A minibinder against a Bacillales glycosyltransferase

The surface that this binder covered was a largely helical patch on a glycosyltransferase from Bacillales, where hydrophobic side chains lay among polar and charged ones. The binder was a small protein of 68 residues. All the interfaces here were generated by a model, and every effect on binding was predicted from those structures rather than measured.

The target sequence: MQKIEAKPLKKGINLVGYARAEFGLGESCRLAAKAIQSTNIPFGIINYSLPHVKSLDFTWKHKEITDPIHDINIFHINPDVFPTAYMQLGHQFFNGRYNIGYWHWELPELPELPREWYISLKLVDEVWVPSSFVLEAISKKTNLPVTRIPHCIQVECSEGITREHFNLPTDCFLFLSMYDPNSIQQRKNPVASIQAFQKAFSKDDPSVGLVLKINNSNLNFAEVKQIQHLIRDNSNIYLINQSLNRGEVNALIQSVDCVVSLHRSEGFGLVLAEAMYLGKPVIGTNWSGNTDFMNADNSCPVNYNLVPIKQNYGPYKQNQIWAEPDIEHAAYFMRQLTSNQTQCNLIAKKGQETIITYFSPNVTGNMIEKRLIELGCI

The starting binder: SLEEEIMFWAFYQEVKDVTAYLKKHGEITQEKYDELGEEAIKLFKLDDKQRELLLKRLEEYWAVIMSN

Predicted complex (target, then binder):
Amino acid sequence: MQKIEAKPLKKGINLVGYARAEFGLGESCRLAAKAIQSTNIPFGIINYSLPHVKSLDFTWKHKEITDPIHDINIFHINPDVFPTAYMQLGHQFFNGRYNIGYWHWELPELPELPREWYISLKLVDEVWVPSSFVLEAISKKTNLPVTRIPHCIQVECSEGITREHFNLPTDCFLFLSMYDPNSIQQRKNPVASIQAFQKAFSKDDPSVGLVLKINNSNLNFAEVKQIQHLIRDNSNIYLINQSLNRGEVNALIQSVDCVVSLHRSEGFGLVLAEAMYLGKPVIGTNWSGNTDFMNADNSCPVNYNLVPIKQNYGPYKQNQIWAEPDIEHAAYFMRQLTSNQTQCNLIAKKGQETIITYFSPNVTGNMIEKRLIELGCI
Amino acid sequence: SLEEEIMFWAFYQEVKDVTAYLKKHGEITQEKYDELGEEAIKLFKLDDKQRELLLKRLEEYWAVIMSN
Repeated sequence: MQKIEAKPLKKGINLVGYARAEFGLGESCRLAAKAIQSTNIPFGIINYSLPHVKSLDFTWKHKEITDPIHDINIFHINPDVFPTAYMQLGHQFFNGRYNIGYWHWELPELPELPREWYISLKLVDEVWVPSSFVLEAISKKTNLPVTRIPHCIQVECSEGITREHFNLPTDCFLFLSMYDPNSIQQRKNPVASIQAFQKAFSKDDPSVGLVLKINNSNLNFAEVKQIQHLIRDNSNIYLINQSLNRGEVNALIQSVDCVVSLHRSEGFGLVLAEAMYLGKPVIGTNWSGNTDFMNADNSCPVNYNLVPIKQNYGPYKQNQIWAEPDIEHAAYFMRQLTSNQTQCNLIAKKGQETIITYFSPNVTGNMIEKRLIELGCI
Repeated sequence: SLEEEIMFWAFYQEVKDVTAYLKKHGEITQEKYDELGEEAIKLFKLDDKQRELLLKRLEEYWAVIMSN
């Protein structure tokens, strides 16, 4: 009886994730591809699908493979889905390979080790995380190696898209705040951005505007109705409630003068980093993942107080800790940026330099390569 | 075993949200539940023993759902 000999695995990376999906974890996977592409490490992409997610981003289709031919797996699949992905991919997908989970979290600790995290941590050899903030949070709950590998930032805008495309005024200073109402609104905290703007400027001031981008067209969400009520008396707050592709989102960021995120917590703060790359000054809460790249010289870091979470919000449990941003301080920054163009331009330039210098595909790619060399994997 | 724990947890995650939605709206039936379970099983790479265990667990979970 003739036995079938197992083929040896090739040195390199199987990058597993939502490579075609038009949401945050899809972008995480595609940014990792960009970083790996900047190295000489052989890699292929294994697209993992979700049935309810728009999946029309084919940027990396030319790198897609069906079989995990390489000896390193990097999964851009969070722990809540990871056990399901394991069952769908099968144990042979993992065997004989170094398995890395590239995982996100948004608070300074996990509350108790959630069951899906407990299971998922047993399926990997190492955890990679996007920021020092997430590194600290996850390292408290595992003995596995936990390594910071940030998202790389390189932003491409669709040509010819301007404020007119979005029905936005052309002759005023525009702030942008973006959120997805399907995410946890209390964490993203869009209300704080509205309040800061309303404290900074009169409701009818034609020289300024606040753009609120909602990533979901369903106007029946109670959270969207709350926003509409809060802004009902402002002639200078503009709501964009439509699905935009990556190029359109980037063009929206390019078309405004400042990006604002008064989040209570962020694992990385990708929109802030993208805005800085595009040369936009940013106003952001001076706490959590975005502090890896934001400081007082290159941005507008807003003061905060640490507060207990008042009730459960999905995975964020009552009495865990996050930040409450200082609305008056945010309003101060809004006024400073509109009244002092020299300071505005200097902050924007330093922010852009920071992202281009420290968060380029080459820098993140080198961090990946260095870690894999330390492991003896390449 | 850990493999069985992973399998049952993953299976539960596939069915729980749709089952809860259908029950809340009075639309849950044995037929819809069986279809949901069969679709979840098709997604997994299972051997014959694992498939038998999941089918048994599918029946047990239905009893739990319908008891409250």

On the target, one part of the patch ran from Pro83 to Gly90, and the other was a helical stretch carrying Arg115, Ile119, Lys122 and Leu123. The binder's first helix lay across both, while the end of its second helix and the following loop met the target from Met87 to Gly90. Each variant made one swap in the parent sequence, meaning the best design so far, and was compared with it.

1. We began with Leu46Met, in the binder's loop, where the leucine only grazed the target's Met87. Predicted binding was reduced, and the parent sequence stayed as it was. The variant could not be placed on the target with confidence, so its contacts offered no explanation. Perhaps the leucine helped to hold the loop in shape, a job that the more flexible methionine did less well.

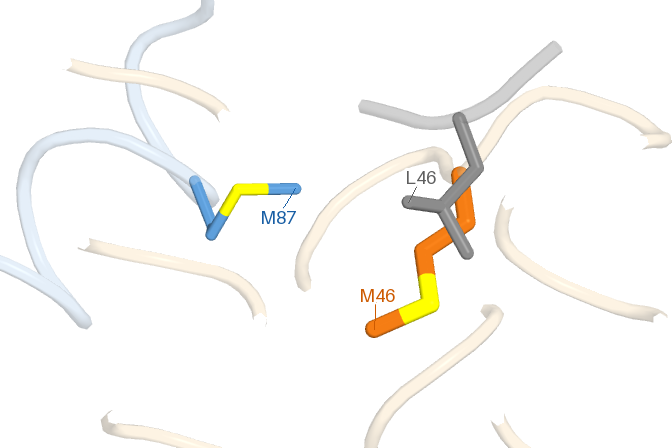
Leu46Met, overlaid on the parent's pose near target Met87, with the old side chain in gray, the new one in orange and the target residue in blue. Only one of the repeated predictions is pictured each time, with dashes for its possible hydrogen bonds; a bond that most other predictions lack is treated as absent in the text.

2. Met7Tyr took us to the binder's first helix, where the methionine rested against the target's Met87. This swap was expected to reduce affinity and was dropped. No reliable binding arrangement emerged for it. A methionine can bend to fit its neighbours, and a broad, rigid ring may have been unable to use the same space.

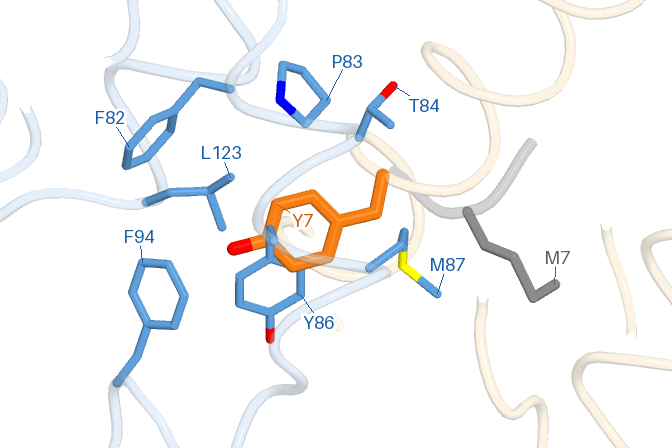
Met7Tyr, laid onto the parent's pose, among target residues including Pro83, Tyr86 and Met87.

3. Back in the binder's loop, Phe44Leu replaced a ring that lay against the target's Met87 and Gln88. The result was a reduction in predicted binding, so the phenylalanine remained. Where the leucine would sit was uncertain. It kept the position hydrophobic, which suggested that the size or flat face of the ring mattered too.

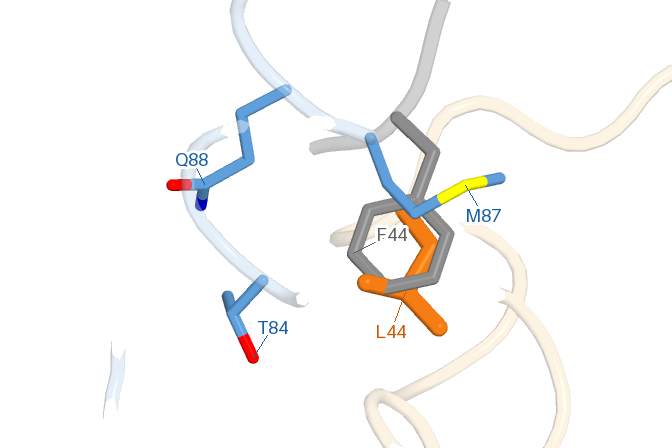
Phe44Leu beside target Thr84, Met87 and Gln88.

4. Glu3Trp changed a glutamate in the binder's first helix that both leaned on the target's Tyr86 and formed a hydrogen bond with it. Affinity was expected to fall, and the swap was set aside. The modelled complex was too uncertain to show new contacts. Tryptophan could not accept a hydrogen bond as the carboxylate had, a plausible cost whatever extra surface it offered.

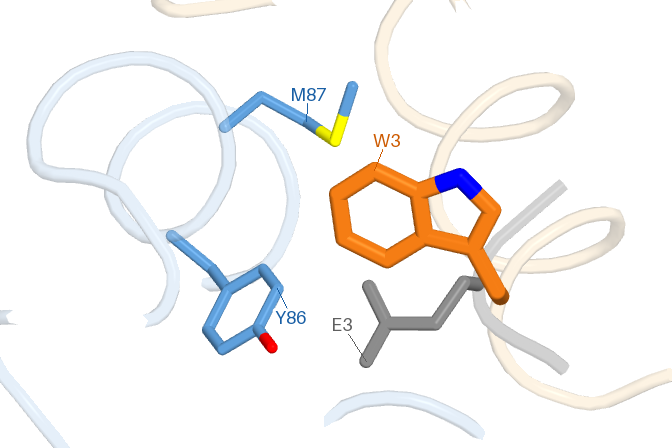
Glu3Trp with target Tyr86 and Met87.

5. Glu3Lys reversed the charge of that same partner of the target's Tyr86. Predicted binding was reduced, leaving the parent sequence in place. This variant had no dependable position on the target. Lysine is long and polar like glutamate, but its charged amine only donates hydrogen bonds, so the missing acceptor may again have been the problem.

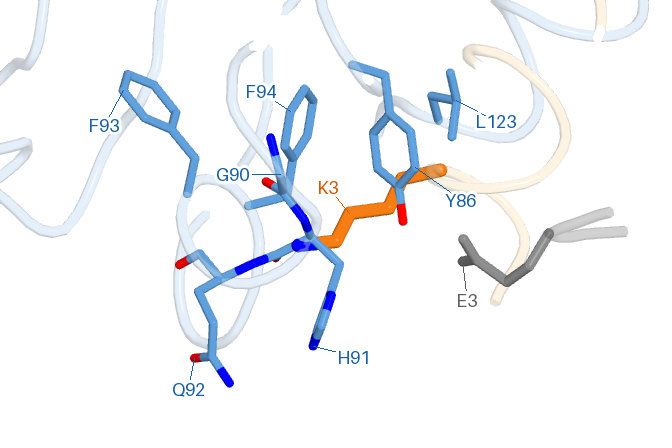
Glu3Lys, superimposed on the parent's pose, with target residues including Tyr86, Gly90 and His91.

6. Lys45Arg kept the positive charge at a position in the binder's loop. The lysine's backbone was hydrogen-bonded to the backbone of the target's Met87, and the residue also touched the target's Gln88, Leu89 and Gly90. Arginine was expected to reduce affinity and was not adopted. Its contacts could not be established. In principle it could make the same backbone bond, so its broader tip may have fitted poorly or shifted the loop.

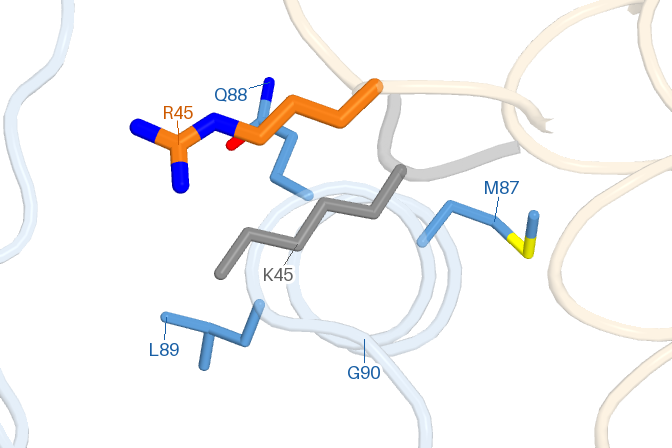
Lys45Arg, overlaid on the parent's pose, alongside target Met87, Gln88, Leu89 and Gly90.

7. With Phe44Ile we returned to the binder's ring that met the target's Met87 and Gln88. The swap lowered predicted binding and was discarded. As with leucine, no trustworthy placement was found. That both smaller aliphatic side chains fell short strengthened the inference that this spot suited a large, flat one.

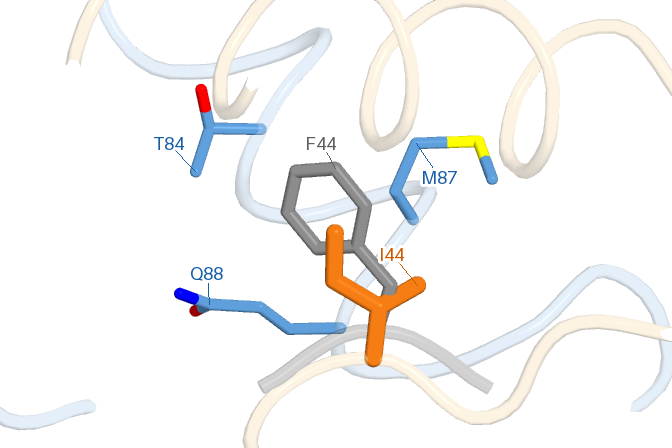
Phe44Ile, laid onto the parent's pose, near target Thr84, Met87 and Gln88.

8. Next door, at the end of the binder's second helix, Leu43Tyr replaced a leucine in contact with the target's Gln88. Predicted binding was reduced, so the leucine stayed. The model left the new interface unresolved. One possibility was that the long phenol side chain needed more room than the end of the helix allowed.

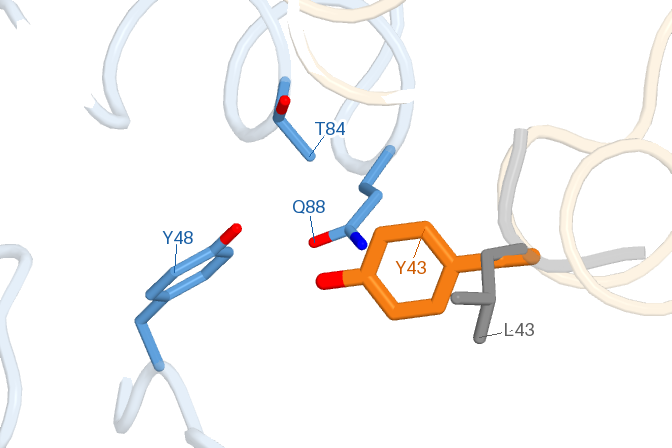
Leu43Tyr, superimposed on the parent's pose, with target Tyr48, Thr84 and Gln88.

9. Glu3His put a small polar ring in place of the binder's glutamate that bonded to the target's Tyr86. It was expected to reduce affinity, and the glutamate was retained. No convincing bound structure was obtained. Histidine can accept a hydrogen bond, so the three swaps here together suggested a need for something more specific, perhaps the reach, geometry or charge of the carboxylate.

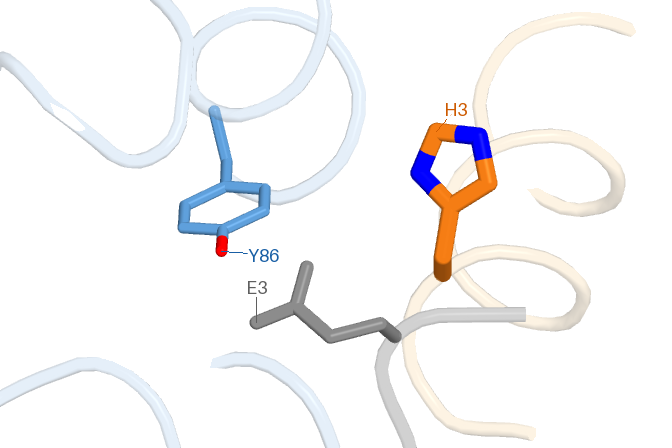
Glu3His next to target Tyr86.

10. Lys45Ser shortened the binder's loop residue that ran along the target from Met87 to Gly90. Predicted binding declined, and the parent sequence was kept. The serine's contacts remained unknown. Since arginine had also lost ground, neither a backbone bond nor a positive charge seemed sufficient, and lysine's long, slender chain may have supplied the fit.

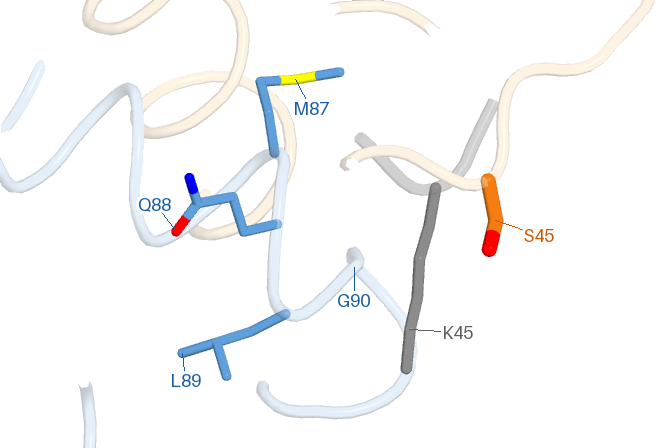
Lys45Ser, overlaid on the parent's pose, with target Met87 through Gly90.

11. Leu43Ile exchanged the binder's leucine beside the target's Gln88 for its isomer. A reduction in affinity was expected, and the swap went no further. The variant's position on the target was in doubt. Isoleucine branches right next to the backbone, which may have disturbed the last turn of the helix.

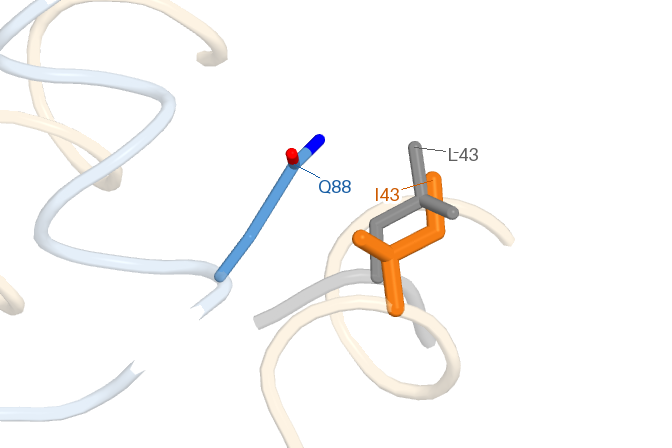
Leu43Ile, laid onto the parent's pose, beside target Gln88.

12. Leu43His altered the same contact with the target's Gln88. Predicted binding was essentially unchanged, and the parent sequence kept its leucine. The histidine only brushed the target's Met87 and Gln88, so close hydrophobic packing seemed dispensable here. Shape may have counted for more, since histidine, like leucine, is smaller than tyrosine and branches farther from the backbone than isoleucine.

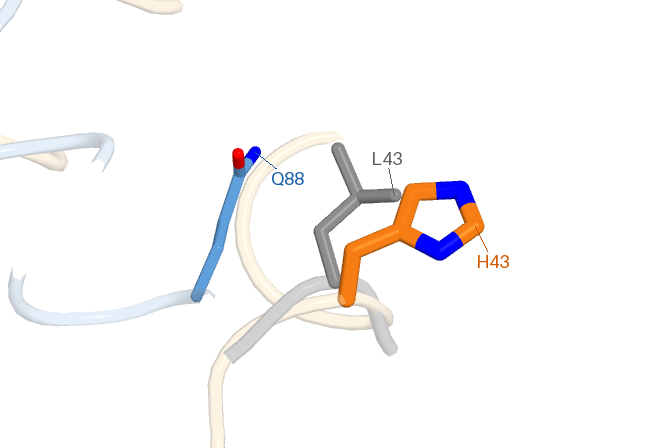
Leu43His near target Gln88.

13. Phe8Tyr added a hydroxyl to a ring in the binder's first helix that had no consistent contact with the target. Predicted binding was greatly improved, and this variant became the parent sequence. The tyrosine made no lasting contact with the target either, so the contacts did not explain the gain. The hydroxyl might have favored the binder's own fold or suited a partly exposed position, but that was conjecture.

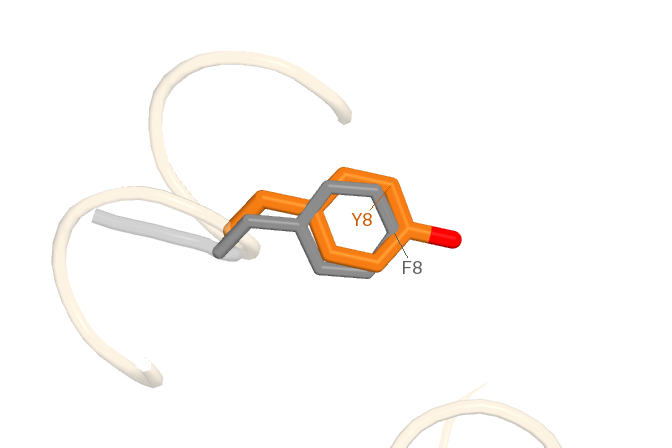
Phe8Tyr, with no target residue close enough to be drawn.

14. On the parent sequence now carrying Tyr8, Ile6Val removed one carbon from a first-helix side chain nestled among the target's Pro83, Tyr86, Met87 and Leu123. The swap was expected to enhance affinity greatly and was carried forward. Valine kept all those partners. Elsewhere, the binder's Leu2 gained contact with the target's Leu123, and the binder's Lys45 gained a hydrogen bond to the backbone of the target's Gln88. The smaller side chain may have let the binder settle more snugly onto the patch.

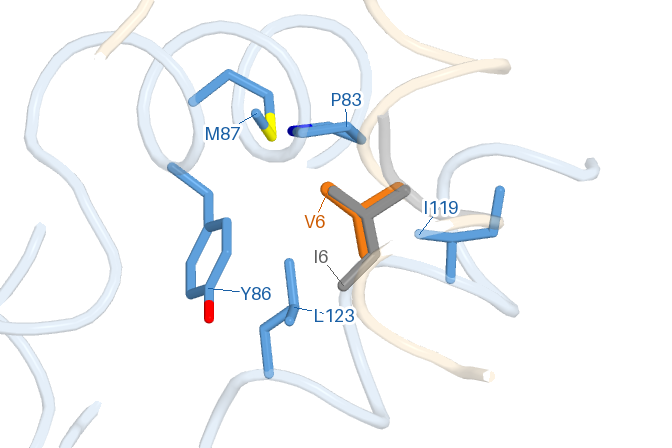
Ile6Val among target Pro83, Tyr86, Met87, Ile119 and Leu123.

The best design overall combined Phe8Tyr and Ile6Val. Its interface was modelled with confidence, and its predicted binding was greatly improved over the start.

The final binder: SLEEEVMYWAFYQEVKDVTAYLKKHGEITQEKYDELGEEAIKLFKLDDKQRELLLKRLEEYWAVIMSN

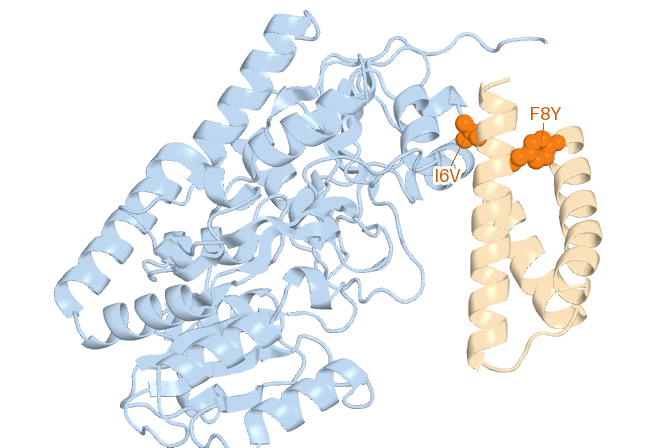
The whole final complex, with the target in pale blue, the binder in pale orange and the side chains changed by Ile6Val and Phe8Tyr as orange spheres.

So what did this target want from a binder? The predictions favored a hydrophobic helix face, with a compact valine at binder position 6 against the target's Pro83, Tyr86, Met87 and Leu123, and a flexible methionine at position 7 against the target's Met87. They favored glutamate at position 3 to bond with the target's Tyr86 and, away from the interface, tyrosine at position 8. In the binder's loop, they preferred the ring of Phe44 over the target's Met87 and Gln88, with Lys45 bonding to the backbone of those same residues.

Other binder residues contributed contacts but were never varied. Leu2 lay on the target's Lys122 and Leu123, Glu5 formed a salt bridge with its Arg115, Trp9 spanned its Pro83, Arg115, Glu116 and Ile119, and Ala10 met its Pro83 and Met87.

The predictions argued against tryptophan, lysine or histidine at binder position 3, tyrosine at 7, smaller aliphatic side chains at 44, arginine or serine at 45, and methionine at 46. Position 43 tolerated histidine but not tyrosine or isoleucine. All of those swaps were made in the starting sequence, where even substitutions that looked conservative were expected to reduce affinity.